Researcher: The target is a pyruvate:ferredoxin oxidoreductase core domain-containing protein from Thermoprotei.

Target sequence: MTGLTHDERGYPNLTKEASWKLVTRLVRKIRENARKIAQWDEMYIDDSKIIVIAYGSVSGSAKKAIRIAREKGIKVGLFRPRIAWPFPVWRIEELDSRNSIDAFIVVEVNMGQIYHVVKEYVKNAKVVHVPYAPGYLPEPEYILSHIEKSYSG

Starting nanobody: QVQLQESGGGLVQAGGSLRLSCTASGRISGIIAVGWFRQAPGKEREFVATVAWNEDETDYADSVKGRFTISRDNAKNTVYLQMNSLKPEDTAVYYCAAAKINPITAYPLKYYWGQGTQVTVSS

A model of the two together, with the target as the first chain:
């Protein structure tokens, strides 16, 4: 507890954020550079209550699942990084801050590196990891089942 | 996975001096700054001083400006806090902290803390 990092909750309320101004400036420089580099696509995000985050080869399965869910009236969209890192955490925070998102569903290979960052920085919505093994892409129906479980109407 | 070890605390008379050390070990790649914080009994932890890990930029709390000096020795992965003209109000447990971030991924920002070293300033 004492002398700890950002483990499971919520520490590190370092005091008030302004108390370590040097870190704030240095982090801002790093993250402003990340904003210049990050690349992603959005599909149906504006009216979504569920956002599927998927990148790489699984994006096809995710798009198909979303199309089927939309045909059923489920307000789900896609957030698709074109490069995995830097991941645009600031955009996810902005979407979450609208307080209209029920869940972010991260479809990611089993290490879940993006999942853990999303989980750490999302304050309002649920964050769900849909893991898969390399070479074993989840079928659209499996992703759809998680969309349906997360949808509250 | 970053370990910080403080040393140099102790008992000193008002007007005296102490030098605190904080040595970082483990996976120190990505540290961008080291700082000192202190906590007196019954009070909240407060910022004291900081130095950037790879630059000469420093910052100090108003209450210690002109009396405390922070410095670093990169060869030893160590940050020093020279505390001069000590007052009874400086009595506290002093904690070293490090901020770490990967400049490529830019997330997450992590903080690591030492166990603290007691500084007691008697009248």
């Amino acid at each position: 507890m004492t002398g700890l990092t950002h483990d499971e909750r919520g520490y590190p309320n370092l005091t008030k954020e302004a108390s370590w101004k040097l870190v704030t400036r240095l982090v801002r420089k790093i993250r402003e550079n990340a904003r210049k580099i990050a690349q992603w696509d959005e599909m149906y995000i504006d009216d979504s209550k569920i956002i599927v985050i998927a990148y790489g080869s699984v994006s096809g399965s995710a798009k198909k699942a979303i199309r089927i869910a939309r045909e059923k009236g489920i307000k789900v969209g896609l957030f698709r990084p074109r490069i995995a890192w830097p991941f645009p955490v600031w955009r996810i925070e902005e979407l979450d801050s609208r307080n209209s998102i029920d869940a972010f569903i991260v479809v990611e290979v089993n290490m879940g590196q993006i999942y853990h960052v999303v989980k750490e920085y999302v304050k309002n919505a649920k964050v769900v990891h849909v893991p898969y093994a390399p070479g074993y892409l989840p079928e659209p129906e499996y992703i759809l089942s998680h969309i349906e479980k997360s949808y509250s109407g | 996975q970053v370990q910080l070890q403080e040393s140099g605390g102790g008992l000193v008379q008002a007007g005296g001096s102490l030098r605190l050390s904080c040595t970082a070990s483990g996976r120190i790649s990505g540290i961008i700054a080291v700082g000192w914080f202190r906590q007196a009994p019954g009070k909240e932890r407060e910022f004291v001083a900081t130095v950037a890990w790879n630059e000469d930029e420093t910052d100090y709390a108003d209450s210690v400006k002109g009396r405390f000096t922070i410095s670093r020795d990169n060869a030893k992965n160590t940050v020093y806090l020279q505390m001069n003209s000590l007052k009874p109000e400086d009595t506290a447990v002093y904690y070293c902290a490090a901020a770490k971030i990967n400049p490529i991924t830019a997330y997450p920002l992590k903080y690591y803390w030492g166990q603290g070293t007691q500084v007691t300033v008697s009248s």

Modeller: All structures and binding effects here come from calculation, not experiment.

Researcher: Numbering each chain sequentially, what do the nanobody replacements G35A and Y107G do?

Modeller: They are predicted to weaken binding. In CDR1, A35 gains contact with target W20, but in CDR3 the tyrosine's packing against target R31, V89, W90 and Y121 gives way to backbone hydrogen bonds with R31 and Y121. The binder shifts, and losing that ring plausibly costs more than a methyl group adds. The starting design remains the reference.

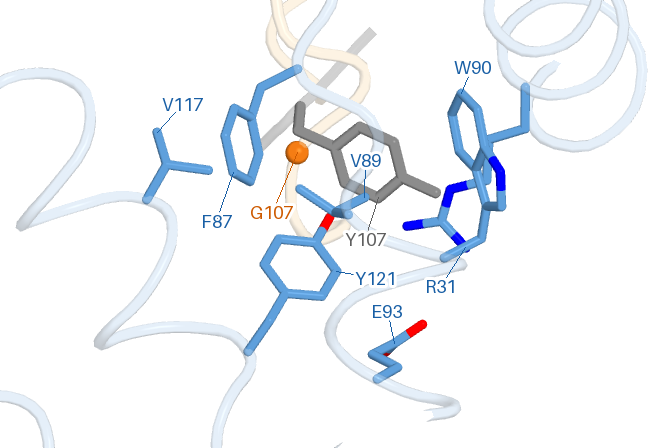
Y107G near target R31, V89, W90 and Y121, with the old side chain gray, the new one orange and target residues blue. Each close-up shows one of several predicted models, with close polar atoms joined by dashes; the text goes by what most predictions agree on, which may be fewer bonds.

Researcher: What about T50M with A106Y?

Modeller: The pair comes out behind in the prediction. M50 in CDR2 still lies against target W20 and L22, but lacks threonine's hydrogen bond to W20. Y106 in CDR3 reaches target I30, A34 and P86, while the binder moves and its I32 leaves target L26. The lost bond or the added bulk could be responsible.

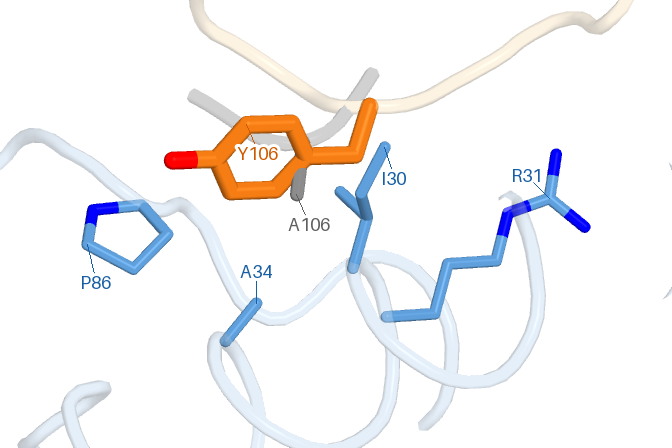
A106Y beside target I30, R31, A34 and P86.

Researcher: And Y107R, P108E and L109V together in CDR3?

Modeller: Computed binding goes up, and this becomes the reference. R107 keeps the packing against target V89 and Y121 and adds a salt bridge to E93, a natural match for a long side chain with a charged tip. E108 hydrogen-bonds to target Y121, though it sits near the like charge of E120. The smaller V109 retains only target V27. In the shifted pose, binder E55 pairs with target K29, and binder I104 bonds to target F87, backbone to backbone. No single replacement can take the credit.

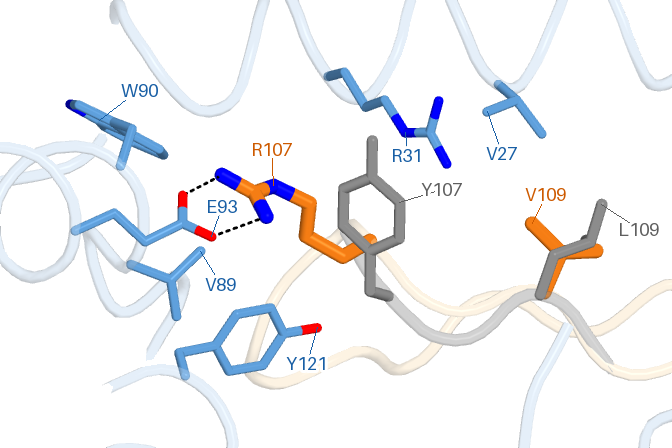
Y107R and L109V near target V27, V89, E93 and Y121, with the old binder laid onto the new pose.

Researcher: From there, how do I101L and V109L fare?

Modeller: Predicted binding is essentially unchanged, so the reference stays. Both CDR3 leucines reach further along a target helix, L101 adding V27 to I30, and L109 adding V23 to V27. This greasy surface seems to accept similar aliphatic side chains without rewarding the extra contact.

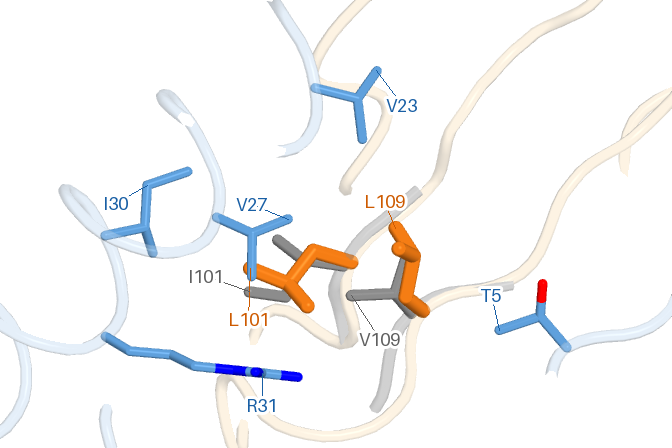
V109L and I101L against target V23, V27 and I30.

Researcher: Suppose I101L comes with P103L and I104Y.

Modeller: That combination is disfavored by the calculation. L101 still meets target I30, but L103 only grazes target W85, where proline packed. Y104 keeps the backbone bond to target F87 and trades V117 for W85 and Q113, hydrogen-bonding to the latter. The contacts offer no clear explanation, though giving up proline may loosen the loop.

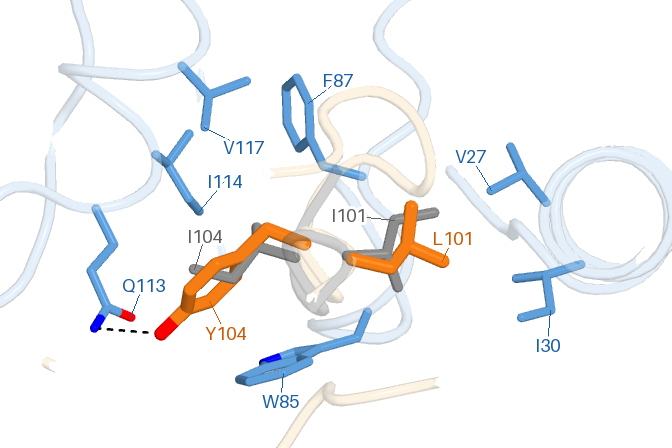
I104Y and I101L with target I30, W85, F87, Q113 and V117.

Researcher: What happens with A106G and R107Y?

Modeller: This variant is predicted to bind more weakly. Position 106 touches the target only lightly either way. The restored tyrosine rests on target R31 and V89 but cannot form the salt bridge to E93, and binder E108 loses target Y121. That suggests arginine suits this loop better, although glycine's flexibility may contribute.

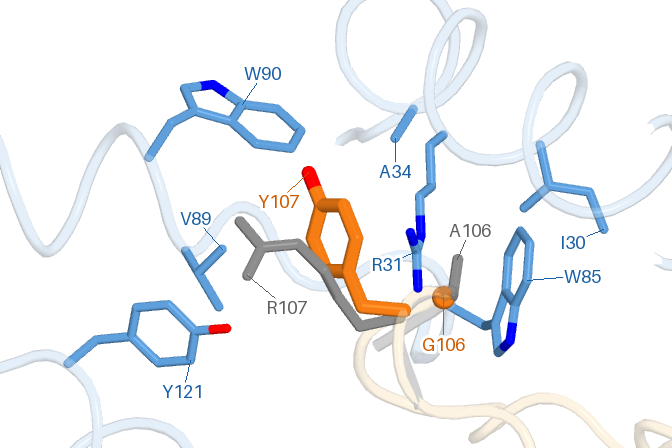
R107Y and A106G near target R31, V89 and Y121.

Researcher: How about P103G, A106P and R107A?

Modeller: Computed binding drops sharply. G103 loses target W85, P106 merely brushes target I30 and R31, and A107 keeps only its backbone bond to R31, with no salt bridge or packing. The pose changes, and the binder's hydrogen bonds to target F87 and Y121 disappear. Stripping two side chains and moving a proline probably reshapes the loop.

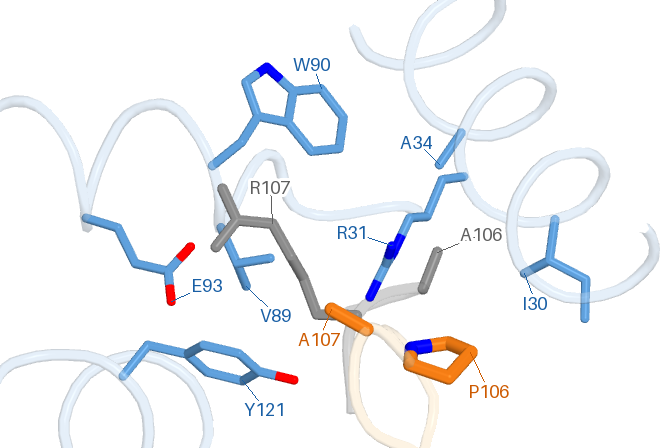
R107A and A106P near target R31, V89, E93 and Y121.

Researcher: What do I104R and K110R do?

Modeller: They are predicted to strengthen binding, and both enter the reference. R104 keeps the backbone bond to target F87 and lies against W85 and Q113 instead of V117. Next door, binder A106 settles onto target R31 and hydrogen-bonds to it through the backbone. Position 110, also in CDR3, has no stable contact before or after, so R104 is the likelier contributor, though it is not isolated.

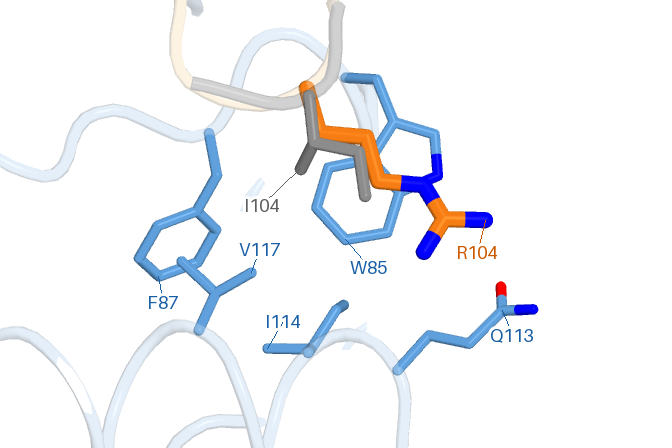
I104R among target W85, F87, Q113 and V117.

Researcher: And A99P with E108N?

Modeller: The prediction comes out about level, and neither is adopted in this round. P99 in CDR3 covers target W20 and V23 as alanine does. N108 preserves the hydrogen bond to target Y121 and removes the like charge beside E120. Any relief may be offset by binder I32 and I101 losing target L26 and V27, respectively.

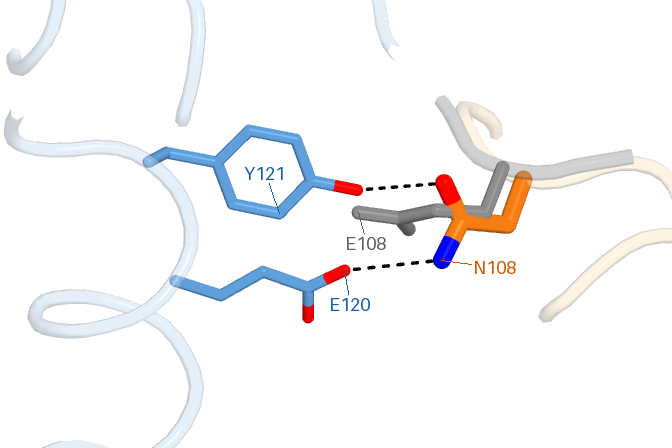
E108N beside target E120 and Y121.

Researcher: What is the effect of I101A and A106K?

Modeller: They are predicted to weaken binding greatly. Alanine at 101 no longer reaches target V27 and I30. K106 extends to target I30, A34 and P86 but gives up the backbone bond and packing with R31. Uncovering a hydrophobic patch and bringing lysine into largely nonpolar surroundings could both hurt.

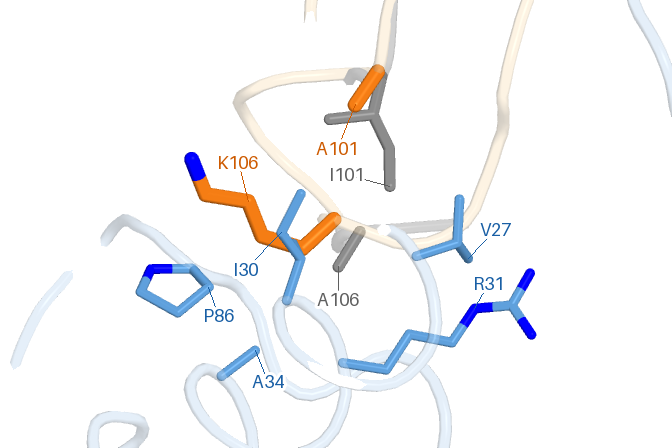
A106K and I101A near target V27, I30, R31, A34 and P86.

Researcher: How does P103M do alongside A106Y?

Modeller: It falls far behind in the prediction. M103 spreads over target W85, V89, V117 and Y121, where proline only skims P86. Y106 meets target I30, P86 and W90 and bonds to the F87 backbone. But the binder moves, position 106 loses target R31, and binder R104 loses target W85 and F87. The new contacts apparently displace more useful ones.

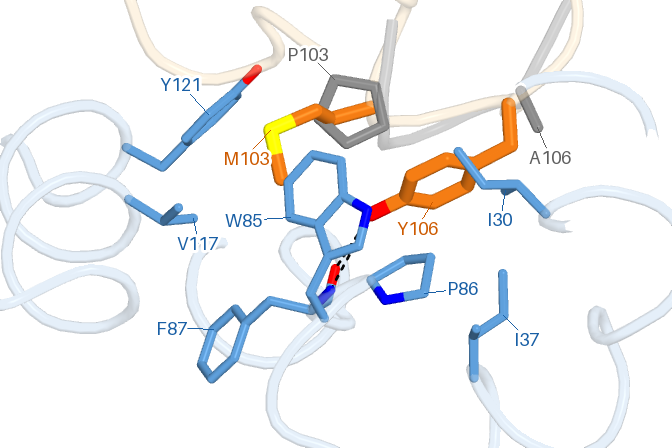
A106Y and P103M near target I30, W85, P86 and Y121, with the old binder laid onto the new pose.

Researcher: What about R104F and E108L?

Modeller: These are strongly disfavored by the calculation. F104 has the same partners as arginine, target W85, Q113 and F87, so its contacts explain little. L108 exchanges the hydrogen bond to target Y121 for packing on V27. As the pose shifts, binder I101 loses V27 and binder A106 loses target R31. Leucine may be drawing the loop out of place.

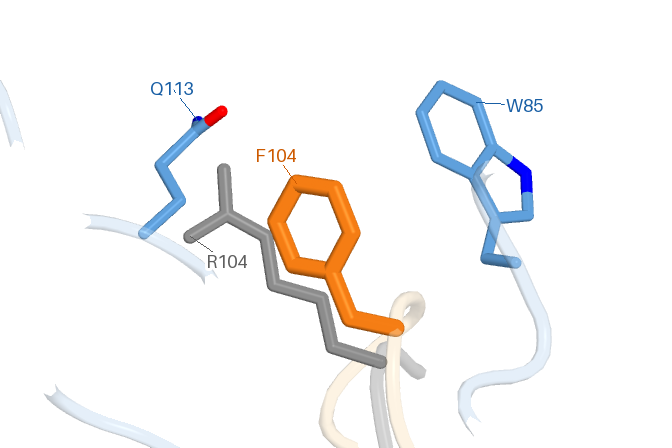
R104F against target W85 and Q113.

Researcher: Next, E57W, I101S and V109R?

Modeller: Computed binding goes down steeply, and the model cannot place the binder reliably. In the reference, E57 in CDR2 rests on target L22 and forms a salt bridge with R25, while I101 and V109 cover target V27. Removing that charge and making two hydrophobic positions polar is a plausible cause, but the new contacts are unknown.

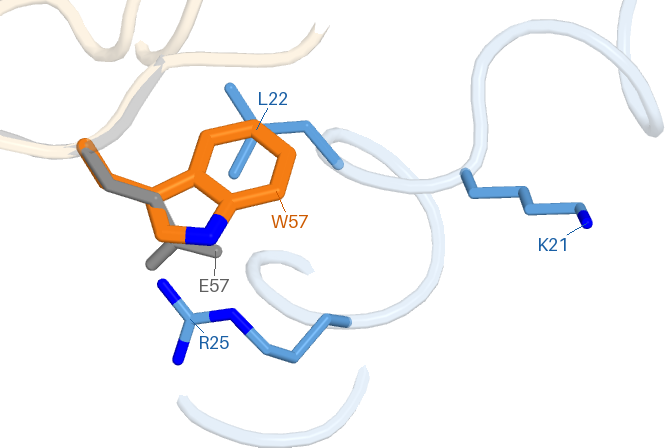
E57W near target L22 and R25, with the variant laid onto the earlier design's pose.

Researcher: And N54R with A99P?

Modeller: This design is predicted to bind more tightly and becomes the reference. Position 54 in CDR2 has no lasting target contact as either residue. P99 again covers target W20 and V23, and binder I101 loses target V27. The contacts do not explain the gain. Proline might stiffen CDR3, but it gave no net benefit alongside E108N, so the charge at 54 may matter.

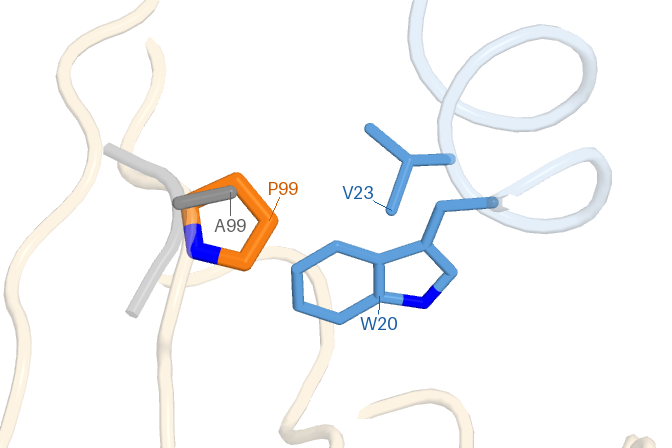
A99P against target W20 and V23.

Researcher: What follows from A97V, P99L and V109S?

Modeller: The calculation puts them far behind. Both V97 and L99 in CDR3 lose target W20, although L99 keeps V23. S109 leaves target V27, and the binder repositions. Larger side chains may crowd the space that receives the tryptophan, while serine is a poor cover for valine.

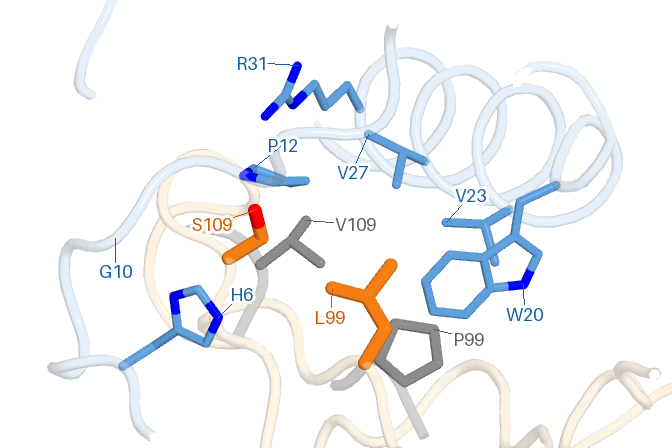
V109S and P99L near target W20, V23 and V27.

Researcher: How do G35N and I101L turn out?

Modeller: They are predicted to bind much more weakly. L101 retains target I30, while N35 moves from skimming target W20 to skimming S19 and V23. In the altered pose, binder F37 and T50 both lose W20, including the hydrogen bond. Since I101L was tolerated alongside V109L, I suspect asparagine intrudes on the tryptophan's space.

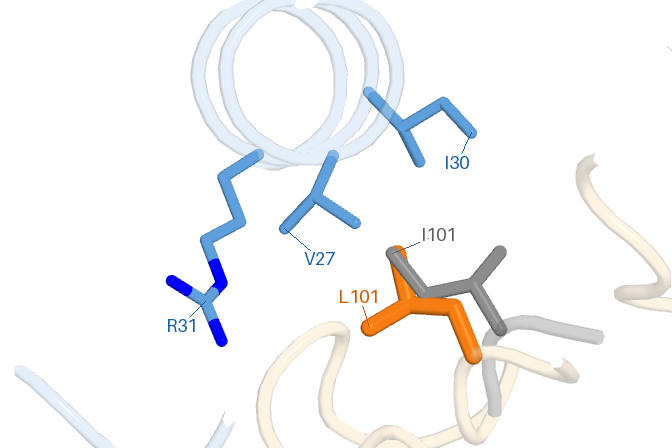
I101L beside target V27, I30 and R31.

Researcher: Which design is best overall?

Modeller: The one from round fourteen, carrying N54R, A99P, I104R, Y107R, P108E, L109V and K110R. It is predicted to bind far more tightly than the start, with a confidently modelled interface.

Final nanobody: QVQLQESGGGLVQAGGSLRLSCTASGRISGIIAVGWFRQAPGKEREFVATVAWREDETDYADSVKGRFTISRDNAKNTVYLQMNSLKPEDTAVYYCAAPKINPRTAREVRYYWGQGTQVTVSS

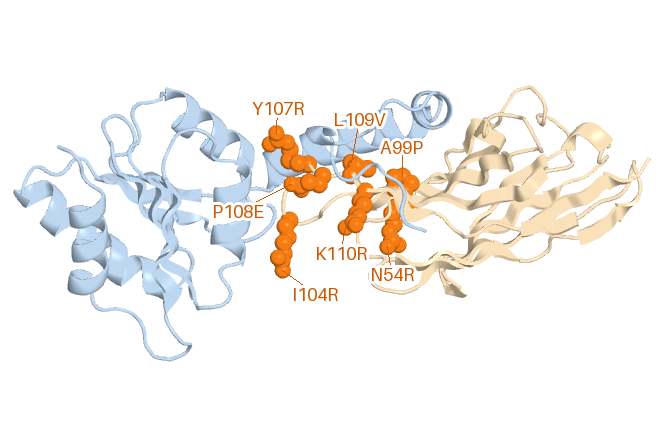
The final complex, with the target pale blue, the binder pale orange and side chains that differ from the start as orange spheres.

Researcher: So what does this target want from a binder?

Modeller: The predictions favor a snug pocket for target W20, formed by binder F37, T50, A97, P99 and Y111, with threonine's hydrogen bond, glycine at 35 and small residues at 97 and 99. They favor aliphatic side chains at binder 32, 101 and 109 over target L26, I30 and V27, and acids at 55 and 57 facing target K29 and R25.

Further along CDR3, they favor proline at 103, arginine at 104 against target W85 and Q113, and alanine at 106 against target R31. Arginine at 107 pairs with target E93, and a polar residue at 108 bonds to target Y121.

Because the replacements come in groups, these preferences are inferences. The calculation argues against crowding target W20, adding bulk at binder 103 or 106, putting aromatics at 104, removing the charge at 107, and making 101 or 109 tiny or polar. Extra contacts that dislodge the existing ones tend to lower predicted binding.